Nanobody variants against a bacterial translation initiation factor

Our target was a bacterial translation initiation factor, or possibly one domain of it. The site comprised a helix, a neighbouring strand and a loop residue.

Here is the target sequence: MKKRPTSSDGLVYSTNKNLGTAREPSTLPPQQQDLRLHLDRLKGNKEVTRIVGFVGKDADLEDLGRTLKSKCGVGGNTKDGVILLQGDHRDKVLAFLAEKGYKAKKAGG

And here is the starting nanobody: QVQLQESGGGLVQAGGSLRLSCAASGYTFGIHMMGWYRQAPGKEREFVAAIKRDGSTEYADSVKGRFTISRDNAKNTVYLQMNSLKPEDTAVYYCAALAERDDYYYLYWGQGTQVTVSS

A model of the two together, with the target as the first chain:
């Protein structure tokens, strides 16, 4: 039985529009981001590329997620500060992120 | 640091061929992937082709079947064989290397070499 991931490990998130907008951080420039790419191996030999560590507005994270889905040609979603891409695309993502000036690394796991 | 030096650019007639070379020097042990990007006047830089450490290759759709990327066995020089050139291939071609240092990945660039394809 799969548990649905919950948002905001240790962070107060808000479903109330007033609280959520009041607490949204400014988006760091790419050079100040410290992104980490994980490969998650799931049941049935499914793989997911998970990108964590983005600091900024949800809209900017969603824009990055859309761009990465397009560059990799895969499905995925953006939720709770995390970008998920179907399959193992870490090398392609790293090349794109480096091109745009992001600091990024492969993380253990 | 990784240093990249391109060569082989020039002027060529449509339908012709050119071969670009890119020699990497410096800290080459960390290079995971090398490739080529190009930038035409007034356009954004775009991906052309790449070759990974394991020898696998990737191409932009606009060049598939016409361009071939390859690497010297020493793995410090990559080549781009460009056949059936079209005027729209006119651009500055940049060599790029994706390298890991201290667990982080960086993209290093050469100075670029001009390719001009005339009608």
């Amino acid at each position: 039985m799969k548990k649905r991931p919950t948002s905001s490990d240790g962070l107060v998130y808000s479903t109330n529009k007033n609280l959520g907008t009041a607490r949204e951080p400014s988006t760091l420039p790419p050079q100040q981001q410290d992104l980490r790419l994980h490969l998650d191996r799931l049941k049935g030999n499914k793989e997911v590329t998970r990108i964590v560590g983005f600091v900024g507005k949800d809209a900017d994270l969603e824009d990055l997620g859309r761009t990465l889905k397009s560059k990799c040609g895969v499905g995925g979603n953006t939720k709770d500060g995390v970008i998920l891409l179907q399959g193992d695309h870490r090398d392609k993502v790293l090349a794109f992120l480096a091109e745009k000036g992001y600091k990024a690394k492969k993380a253990g796991g | 640091q990784v240093q990249l030096q391109e060569s082989g650019g020039g002027l060529v007639q449509a339908g012709g061929s050119l071969r670009l070379s890119c020699a990497a020097s410096g800290y080459t042990f960390g290079i995971h992937m090398m490739g080529w990007y190009r930038q035409a006047p007034g356009k954004e830089r775009e991906f052309v082709a790449a070759i990974k450490r394991d020898g696998s290759t990737e191409y932009a759709d606009s060049v598939k079947g016409r361009f071939t990327i390859s690497r010297d066995n020493a793995k410090n020089t990559v080549y781009l064989q460009m056949n059936s050139l079209k005027p729209e291939d006119t651009a500055v071609y940049y060599c790029a290397a994706l390298a890991e240092r201290d667990d982080y990945y960086y993209l290093y660039w050469g100075q670029g070499t001009q390719v001009t394809v005339s009608s």

Every structure and binding effect you'll meet was predicted by computer, and none was measured. Numbering runs sequentially along each chain, without an antibody scheme.

At the start, the binder's CDR3 loop lay against both the target's helix, around Leu94 to Glu99, and its strand, Lys103 to Lys106, and it also reached target loop residue Asp34. From CDR2, binder Lys52 and Glu58 formed salt bridges with Asp91 and Lys92 of the target's helix. This design was the first lead, and each mutant was built on, and compared with, the current lead.

1. We began in CDR3 with Y105R/L107N. Binder Tyr105 had rested against target Leu94 and Lys106, with a backbone hydrogen bond to Ala104, while binder Leu107 covered target Ala98 and Glu99. Adding this pair was predicted to make binding weaker, so the start remained the lead. The mutant could not be placed reliably. Putting polar side chains at two packing positions probably cost hydrophobic contact.

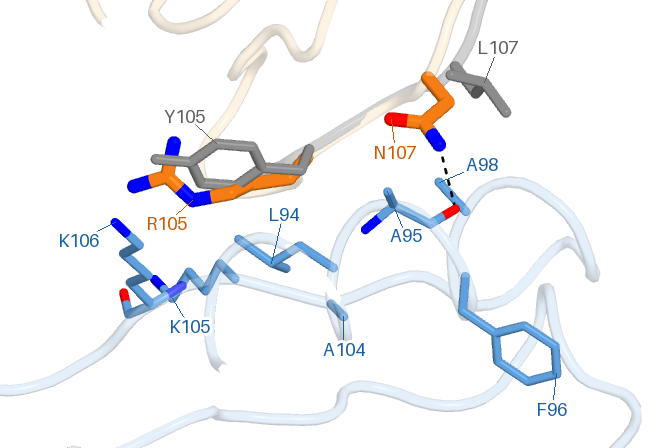
Y105R/L107N near target Leu94, Ala98, Ala104 and Lys106, with old side chains in gray, new ones in orange and target residues in blue. Only one of the repeated predictions is pictured each time, with dashes for its possible hydrogen bonds; the text goes by what most predictions agree on, which may be fewer bonds.

2. Next came Y104K, also in CDR3. Binder Tyr104 had hydrogen-bonded to target Asp34 and lain against it and the strand from Lys103 to Lys105. Checked in silico, this looked like a major downgrade, with no trustworthy pose. Lysine might in principle pair with the aspartate, but it lacks a flat ring and would bring positive charge near two target lysines.

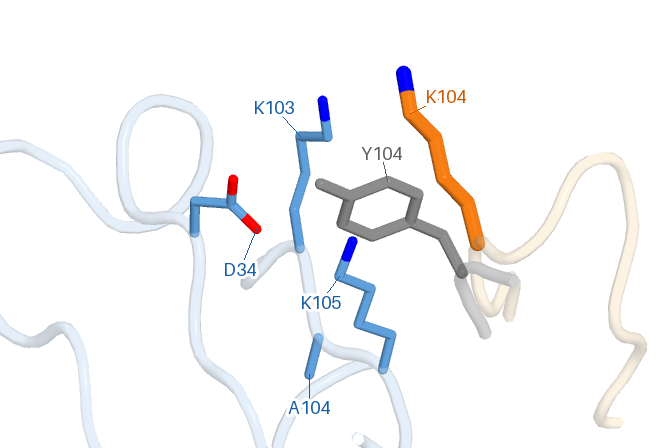
Y104K overlaid on the lead's pose, with target Asp34 and Lys103 to Lys105.

3. L98I/L107Y changed two CDR3 leucines facing the helix. Binder Leu98 had touched target Leu94 and Ala95, and binder Leu107 had touched target Ala98 and Glu99. Honestly, the modelled mutant looked like a big step backward. No convincing complex emerged. Isoleucine branches nearer the backbone and tyrosine is bulkier, so either could have spoiled the fit.

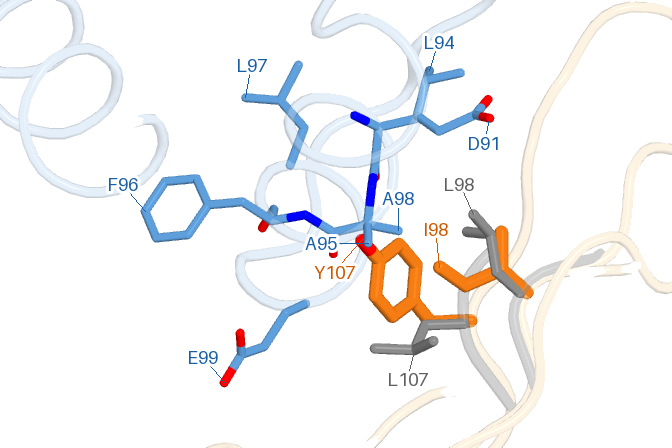
L98I/L107Y superimposed on the lead's pose, beside target Leu94, Ala95, Ala98 and Glu99.

4. Y105F removed just the hydroxyl from the binder ring lying against target Leu94 and Lys106. Per the model, it probably boosted affinity, and it became the current lead. Phe105 kept those contacts and the backbone bond to target Ala104, and added target Lys105, although binder Lys52 lost its salt bridge. I'd infer that this spot suited a plain hydrophobic ring, which has no hydroxyl to strip of water.

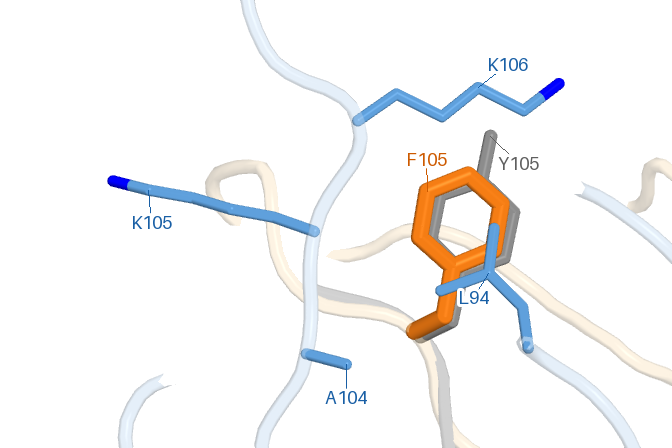
Y105F among target Leu94, Ala104, Lys105 and Lys106.

5. Y104N/F105W shrank one binder ring position and enlarged the next. Tyr104 had held target Asp34 and the strand, while Phe105 spanned target Leu94 and the strand. Adding these mutations was expected to make binding far weaker, and the pose was uncertain. Asparagine may have been too short, tryptophan too large, or both.

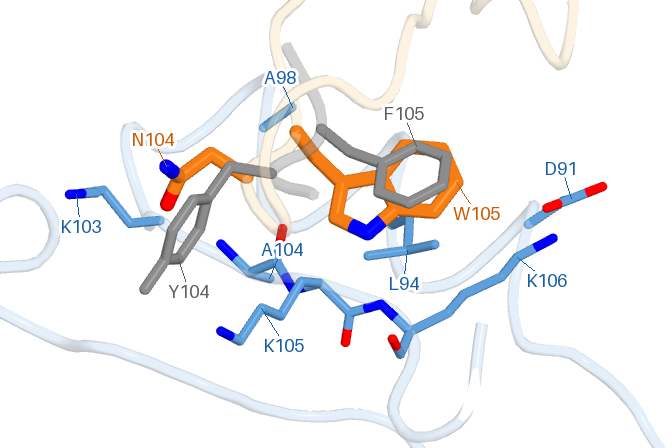
Y104N/F105W laid onto the lead's pose, near target Leu94 and Lys103 to Lys106.

6. Y106N replaced a CDR3 tyrosine that had only grazed target Ala98. Checked in silico, it looked like a downgrade. The asparagine grazed the same residue, so the contacts didn't explain the loss. Perhaps the ring had helped support the loop's shape.

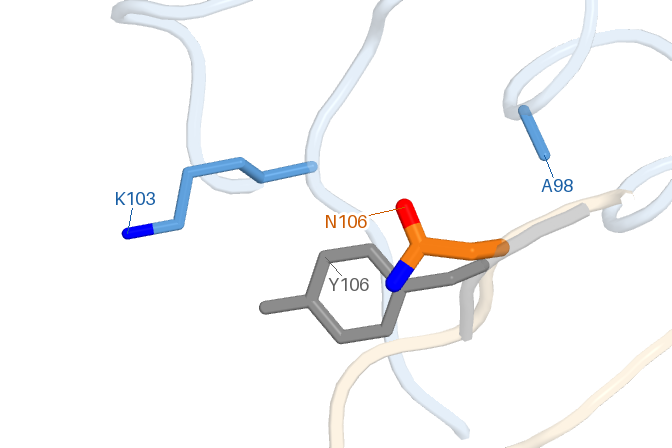
Y106N with target Ala98 and Lys103.

7. Over in CDR2, E58N neutralized binder Glu58, which had leaned against target Lys92 and formed a salt bridge with it. Frankly, the prediction looked like a long step backward, and it gave no dependable placement. An amide can hydrogen-bond to lysine but cannot balance its charge, so losing the ion pair was the likely cause.

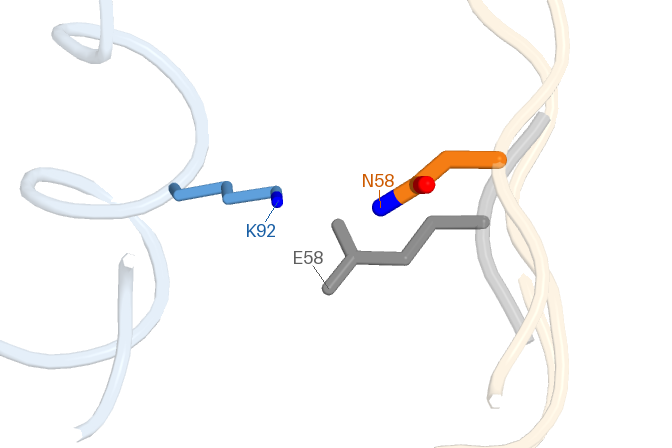
E58N beside target Lys92.

8. H32R/F105Y changed CDR1's His32, which had brushed target Asp91 and Lys106, and put the hydroxyl back on the ring beside target Leu94 and the strand. Per the model, the pair probably lowered affinity. Binder Arg32 found no lasting partner, and Tyr105 lost target Lys105. Elsewhere, the binder's Lys52 salt bridge returned and its Trp109 met target Glu99. Undoing Y105F could have explained the decline, so the arginine's share stayed unclear.

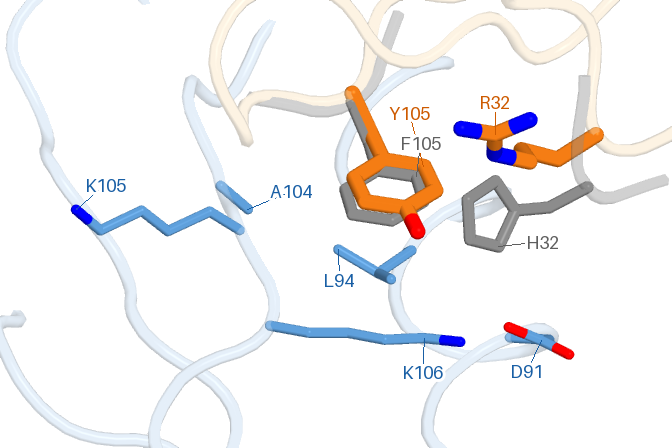
H32R/F105Y near target Asp91, Leu94, Lys105 and Lys106.

9. L98R/D103Q altered two CDR3 residues. Binder Leu98 had sat on target Leu94 and Ala95, while binder Asp103 only skimmed the strand from Ala104 to Lys106. Adding both was predicted to weaken binding sharply. The model settled on no clear pose. I'd suspect the long, charged arginine on a hydrophobic patch, though it was never tested alone.

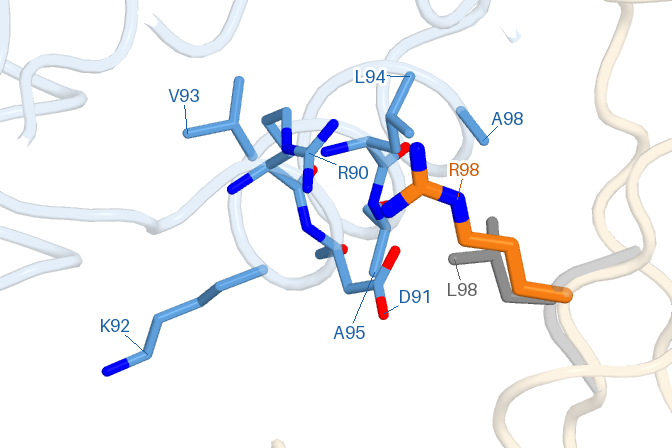
L98R overlaid on the lead's pose, facing target Asp91, Leu94 and Ala95.

10. Y104V put a small, branched side chain in place of the binder tyrosine that linked target Asp34 with the strand. Checked computationally, it looked like a severe downgrade, and its contacts couldn't be assigned. Valine presumably could neither reach the aspartate nor cover much of the strand.

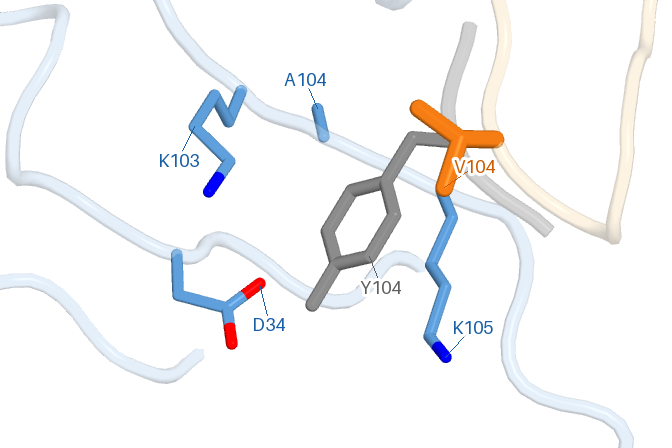
Y104V with target Asp34, Lys103, Ala104 and Lys105.

11. M33Y/F105Y changed CDR1's Met33, which had lightly touched target Asp91 and Ala95, along with binder Phe105, on target Leu94 and the strand. Honestly, this mutant looked like a step backward in the model. Binder Tyr33 settled against target Ala95, and Tyr105 kept all the phenylalanine's partners, so the contacts offered no explanation. The result did fit a preference for phenylalanine, but either mutation could have contributed.

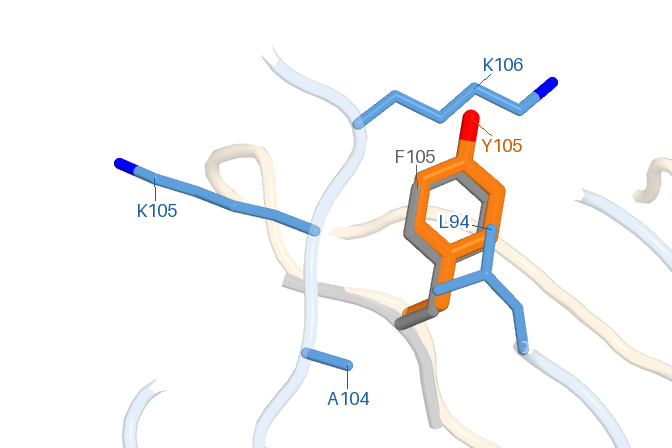
F105Y against target Leu94 and Ala104 to Lys106.

12. E100L swapped an acid for a hydrophobic residue at a CDR3 position with no consistent target contact. Per the model, it probably lowered affinity. The leucine found no partner either, while binder His32 gained a hydrogen bond and Lys52 a salt bridge, both to target Asp91. Those gains didn't explain the result; possibly this position was better left polar.

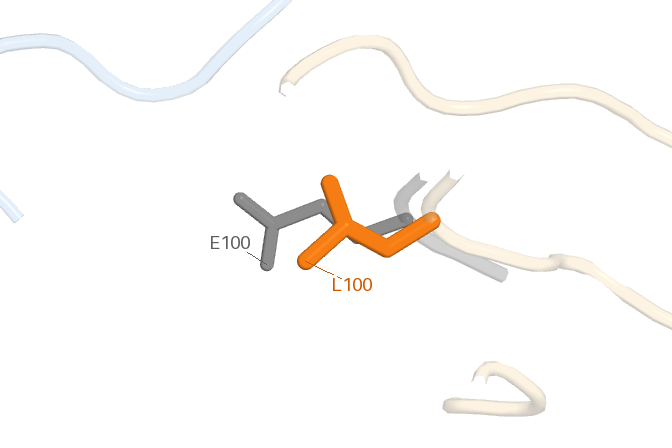
E100L, with no target residue near enough to draw.

13. E58D/D103Q shortened the binder acid paired with target Lys92 and neutralized the one skimming the strand. Adding this pair was predicted to make binding tighter, and both mutations joined Y105F in the current lead. Binder Asp58 kept the salt bridge, and Gln103 now lay against target Lys105. Either might have helped. Set beside E58N, the result suggested that charge mattered more than length at position 58.

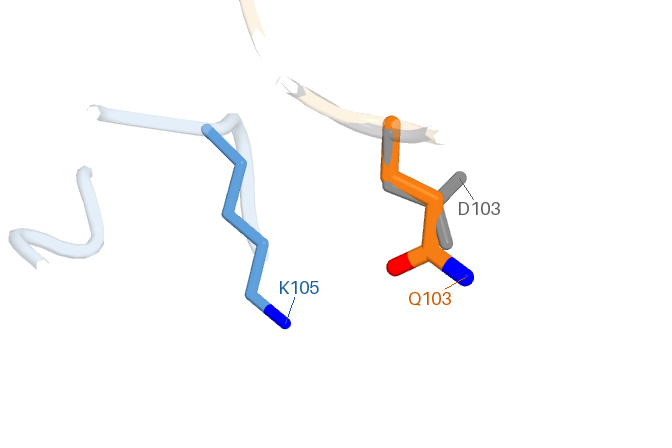
D103Q next to target Lys105.

14. Y104E/F105W returned to the binder's adjacent rings, Tyr104 on target Asp34 and the strand, and Phe105 on target Leu94 and the strand. Checked in silico, it looked like a steep downgrade, without a credible binding pose. Glutamate could have repelled the aspartate, and tryptophan could have crowded its neighbours, but the pair didn't separate those effects.

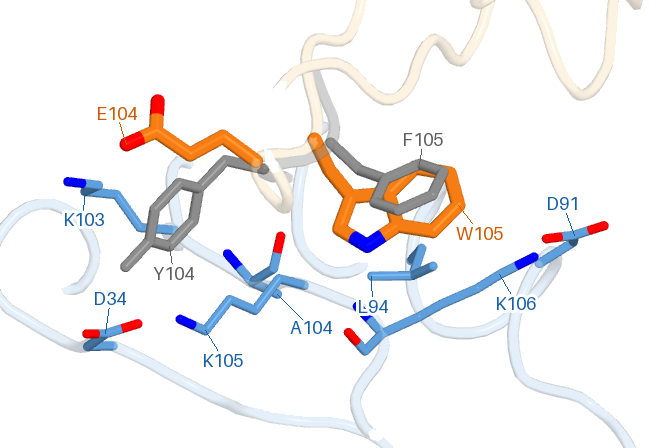
Y104E/F105W superimposed on the lead's pose, with target Asp34, Leu94 and Lys103 to Lys106.

15. M33L/L107R changed binder Met33, by now resting on target Asp91, and binder Leu107, on target Ala98 and Glu99. Candidly, the computed result looked like a large step backward. The binder's position was unresolved. You might have expected arginine to pair with the glutamate, but losing leucine's nonpolar contact may have mattered more, and M33L may also have hurt.

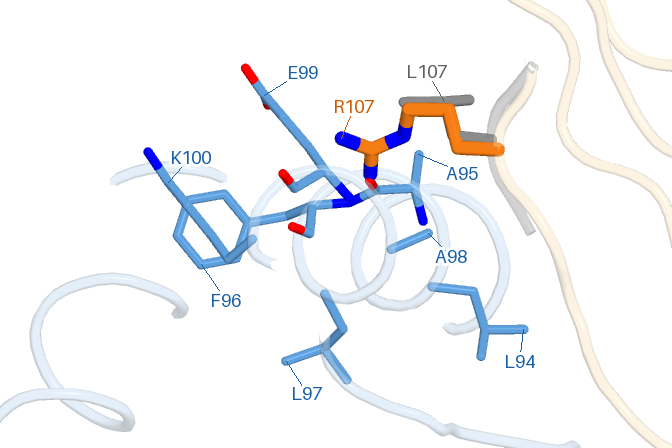
L107R laid onto the lead's pose, near target Ala95, Ala98 and Glu99.

16. Y104L offered a sizeable aliphatic side chain where the binder's tyrosine had bonded to target Asp34 and covered the strand. Per the model, it probably lowered affinity greatly, and no reliable arrangement appeared. Hydrophobicity alone seemed a poor substitute for a flat ring tipped with a hydrogen-bond donor.

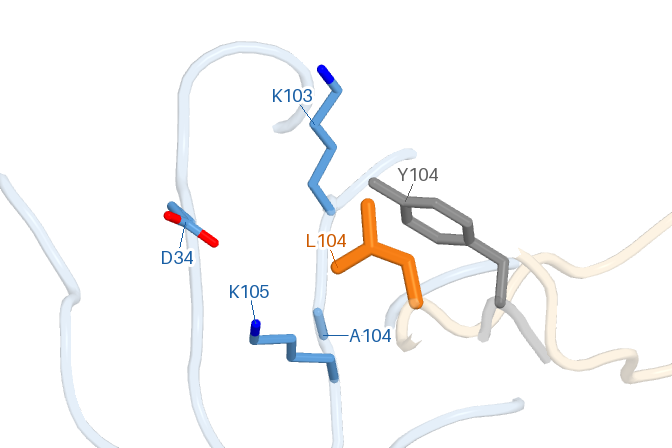
Y104L beside target Asp34 and Lys103 to Lys105.

17. Y104F/F105Q removed the binder hydroxyl that had bonded to target Asp34, and replaced the ring on target Leu94 and the strand with an amide. Adding these was expected to make binding much weaker. There was no firm pose to inspect. Both losses were plausible causes, so this mutant couldn't tell us what the hydroxyl alone was worth.

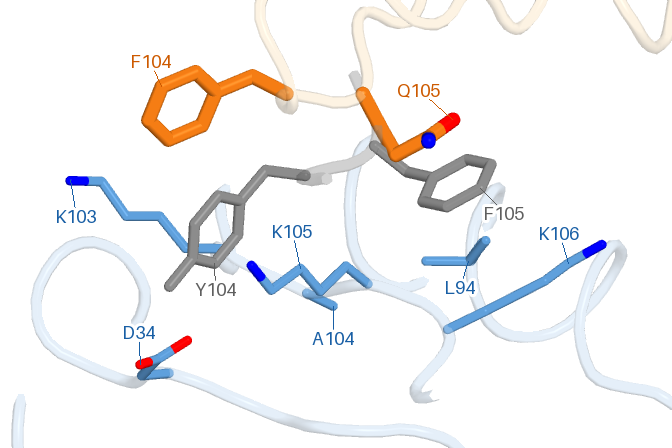
Y104F/F105Q with target Asp34, Leu94 and Lys103 to Lys106.

18. K52E/Q103G reversed the charge of CDR2's Lys52, then touching target Asp91 without a salt bridge, and removed the CDR3 side chain lying against target Lys105. Checked in silico, it looked like an upgrade, and it became the current lead. Binder Glu52 sat near the like-charged target Asp91, Gly103 only brushed the strand, and framework Tyr37 gained contact with target Glu99. Those contacts didn't readily explain the gain. Glycine may have let the loop settle differently, but neither mutation was isolated.

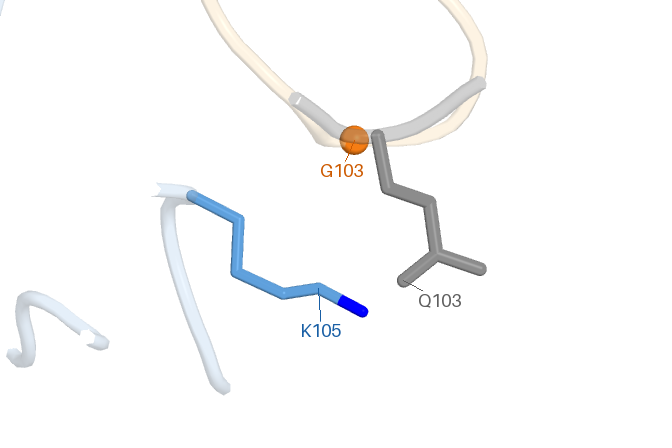
Q103G near target Lys105.

19. Y104E, this time alone, replaced the binder tyrosine that still held target Asp34 and the strand. Honestly, the modelled mutant looked like a major step backward, with no dependable pose, and the current lead stood. The likely reason was loss of the ring and its hydrogen bond, compounded by bringing two acids together.

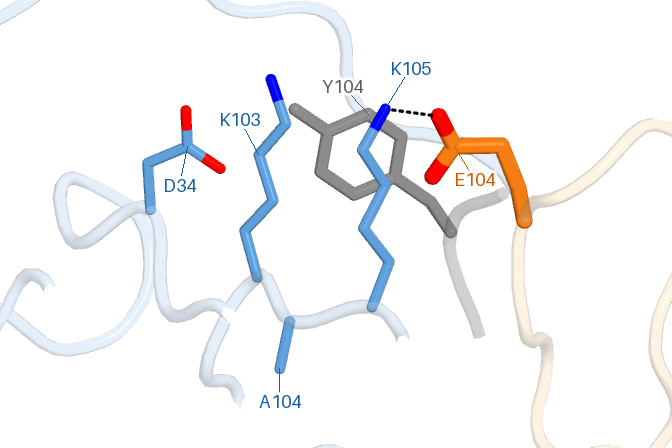
Y104E among target Asp34, Lys103, Ala104 and Lys105.

The best design overall was therefore mutant 18, which differed from the start by K52E/E58D/D103G/Y105F. It was predicted to bind far better than the start, although confidence in its modelled interface was only moderate.

Here is its sequence: QVQLQESGGGLVQAGGSLRLSCAASGYTFGIHMMGWYRQAPGKEREFVAAIERDGSTDYADSVKGRFTISRDNAKNTVYLQMNSLKPEDTAVYYCAALAERDGYFYLYWGQGTQVTVSS

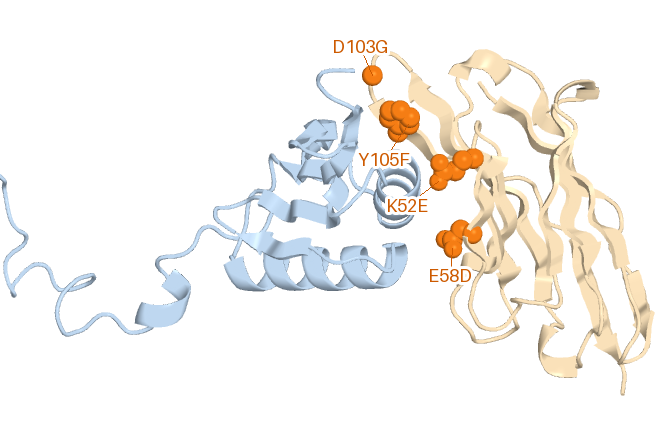
The whole final complex, with the target in pale blue, the binder in pale orange and side chains that differ from the start as orange spheres.

So what did this target want from a binder? Along the strand, the predictions favored two neighbouring aromatic residues in CDR3. Binder Tyr104 covered target Lys103 to Lys105 and hydrogen-bonded to Asp34, and every single substitution there fared far worse. Binder position 105 did best as phenylalanine, with its ring against target Leu94 and Lys106 and its backbone bonded to Ala104.

Along the helix, the predictions favored keeping binder Leu98 over target Leu94 and Ala95, and binder Leu107 over target Ala98 and Glu99, though that evidence came only from double mutants. They also favored an acid at binder position 58, opposite target Lys92. The binder's His32, Met33 and Tyr37 added surrounding contacts, while a salt bridge to target Asp91 appeared dispensable, as did a side chain at binder position 103.

The predictions argued against replacing binder Tyr104 with a charged or aliphatic residue, against neutralizing position 58 and, less directly, against extra polarity or bulk at positions 98, 105 and 107. They also favored leaving binder Glu100 and Tyr106 alone, even though those residues made little or no contact with the target.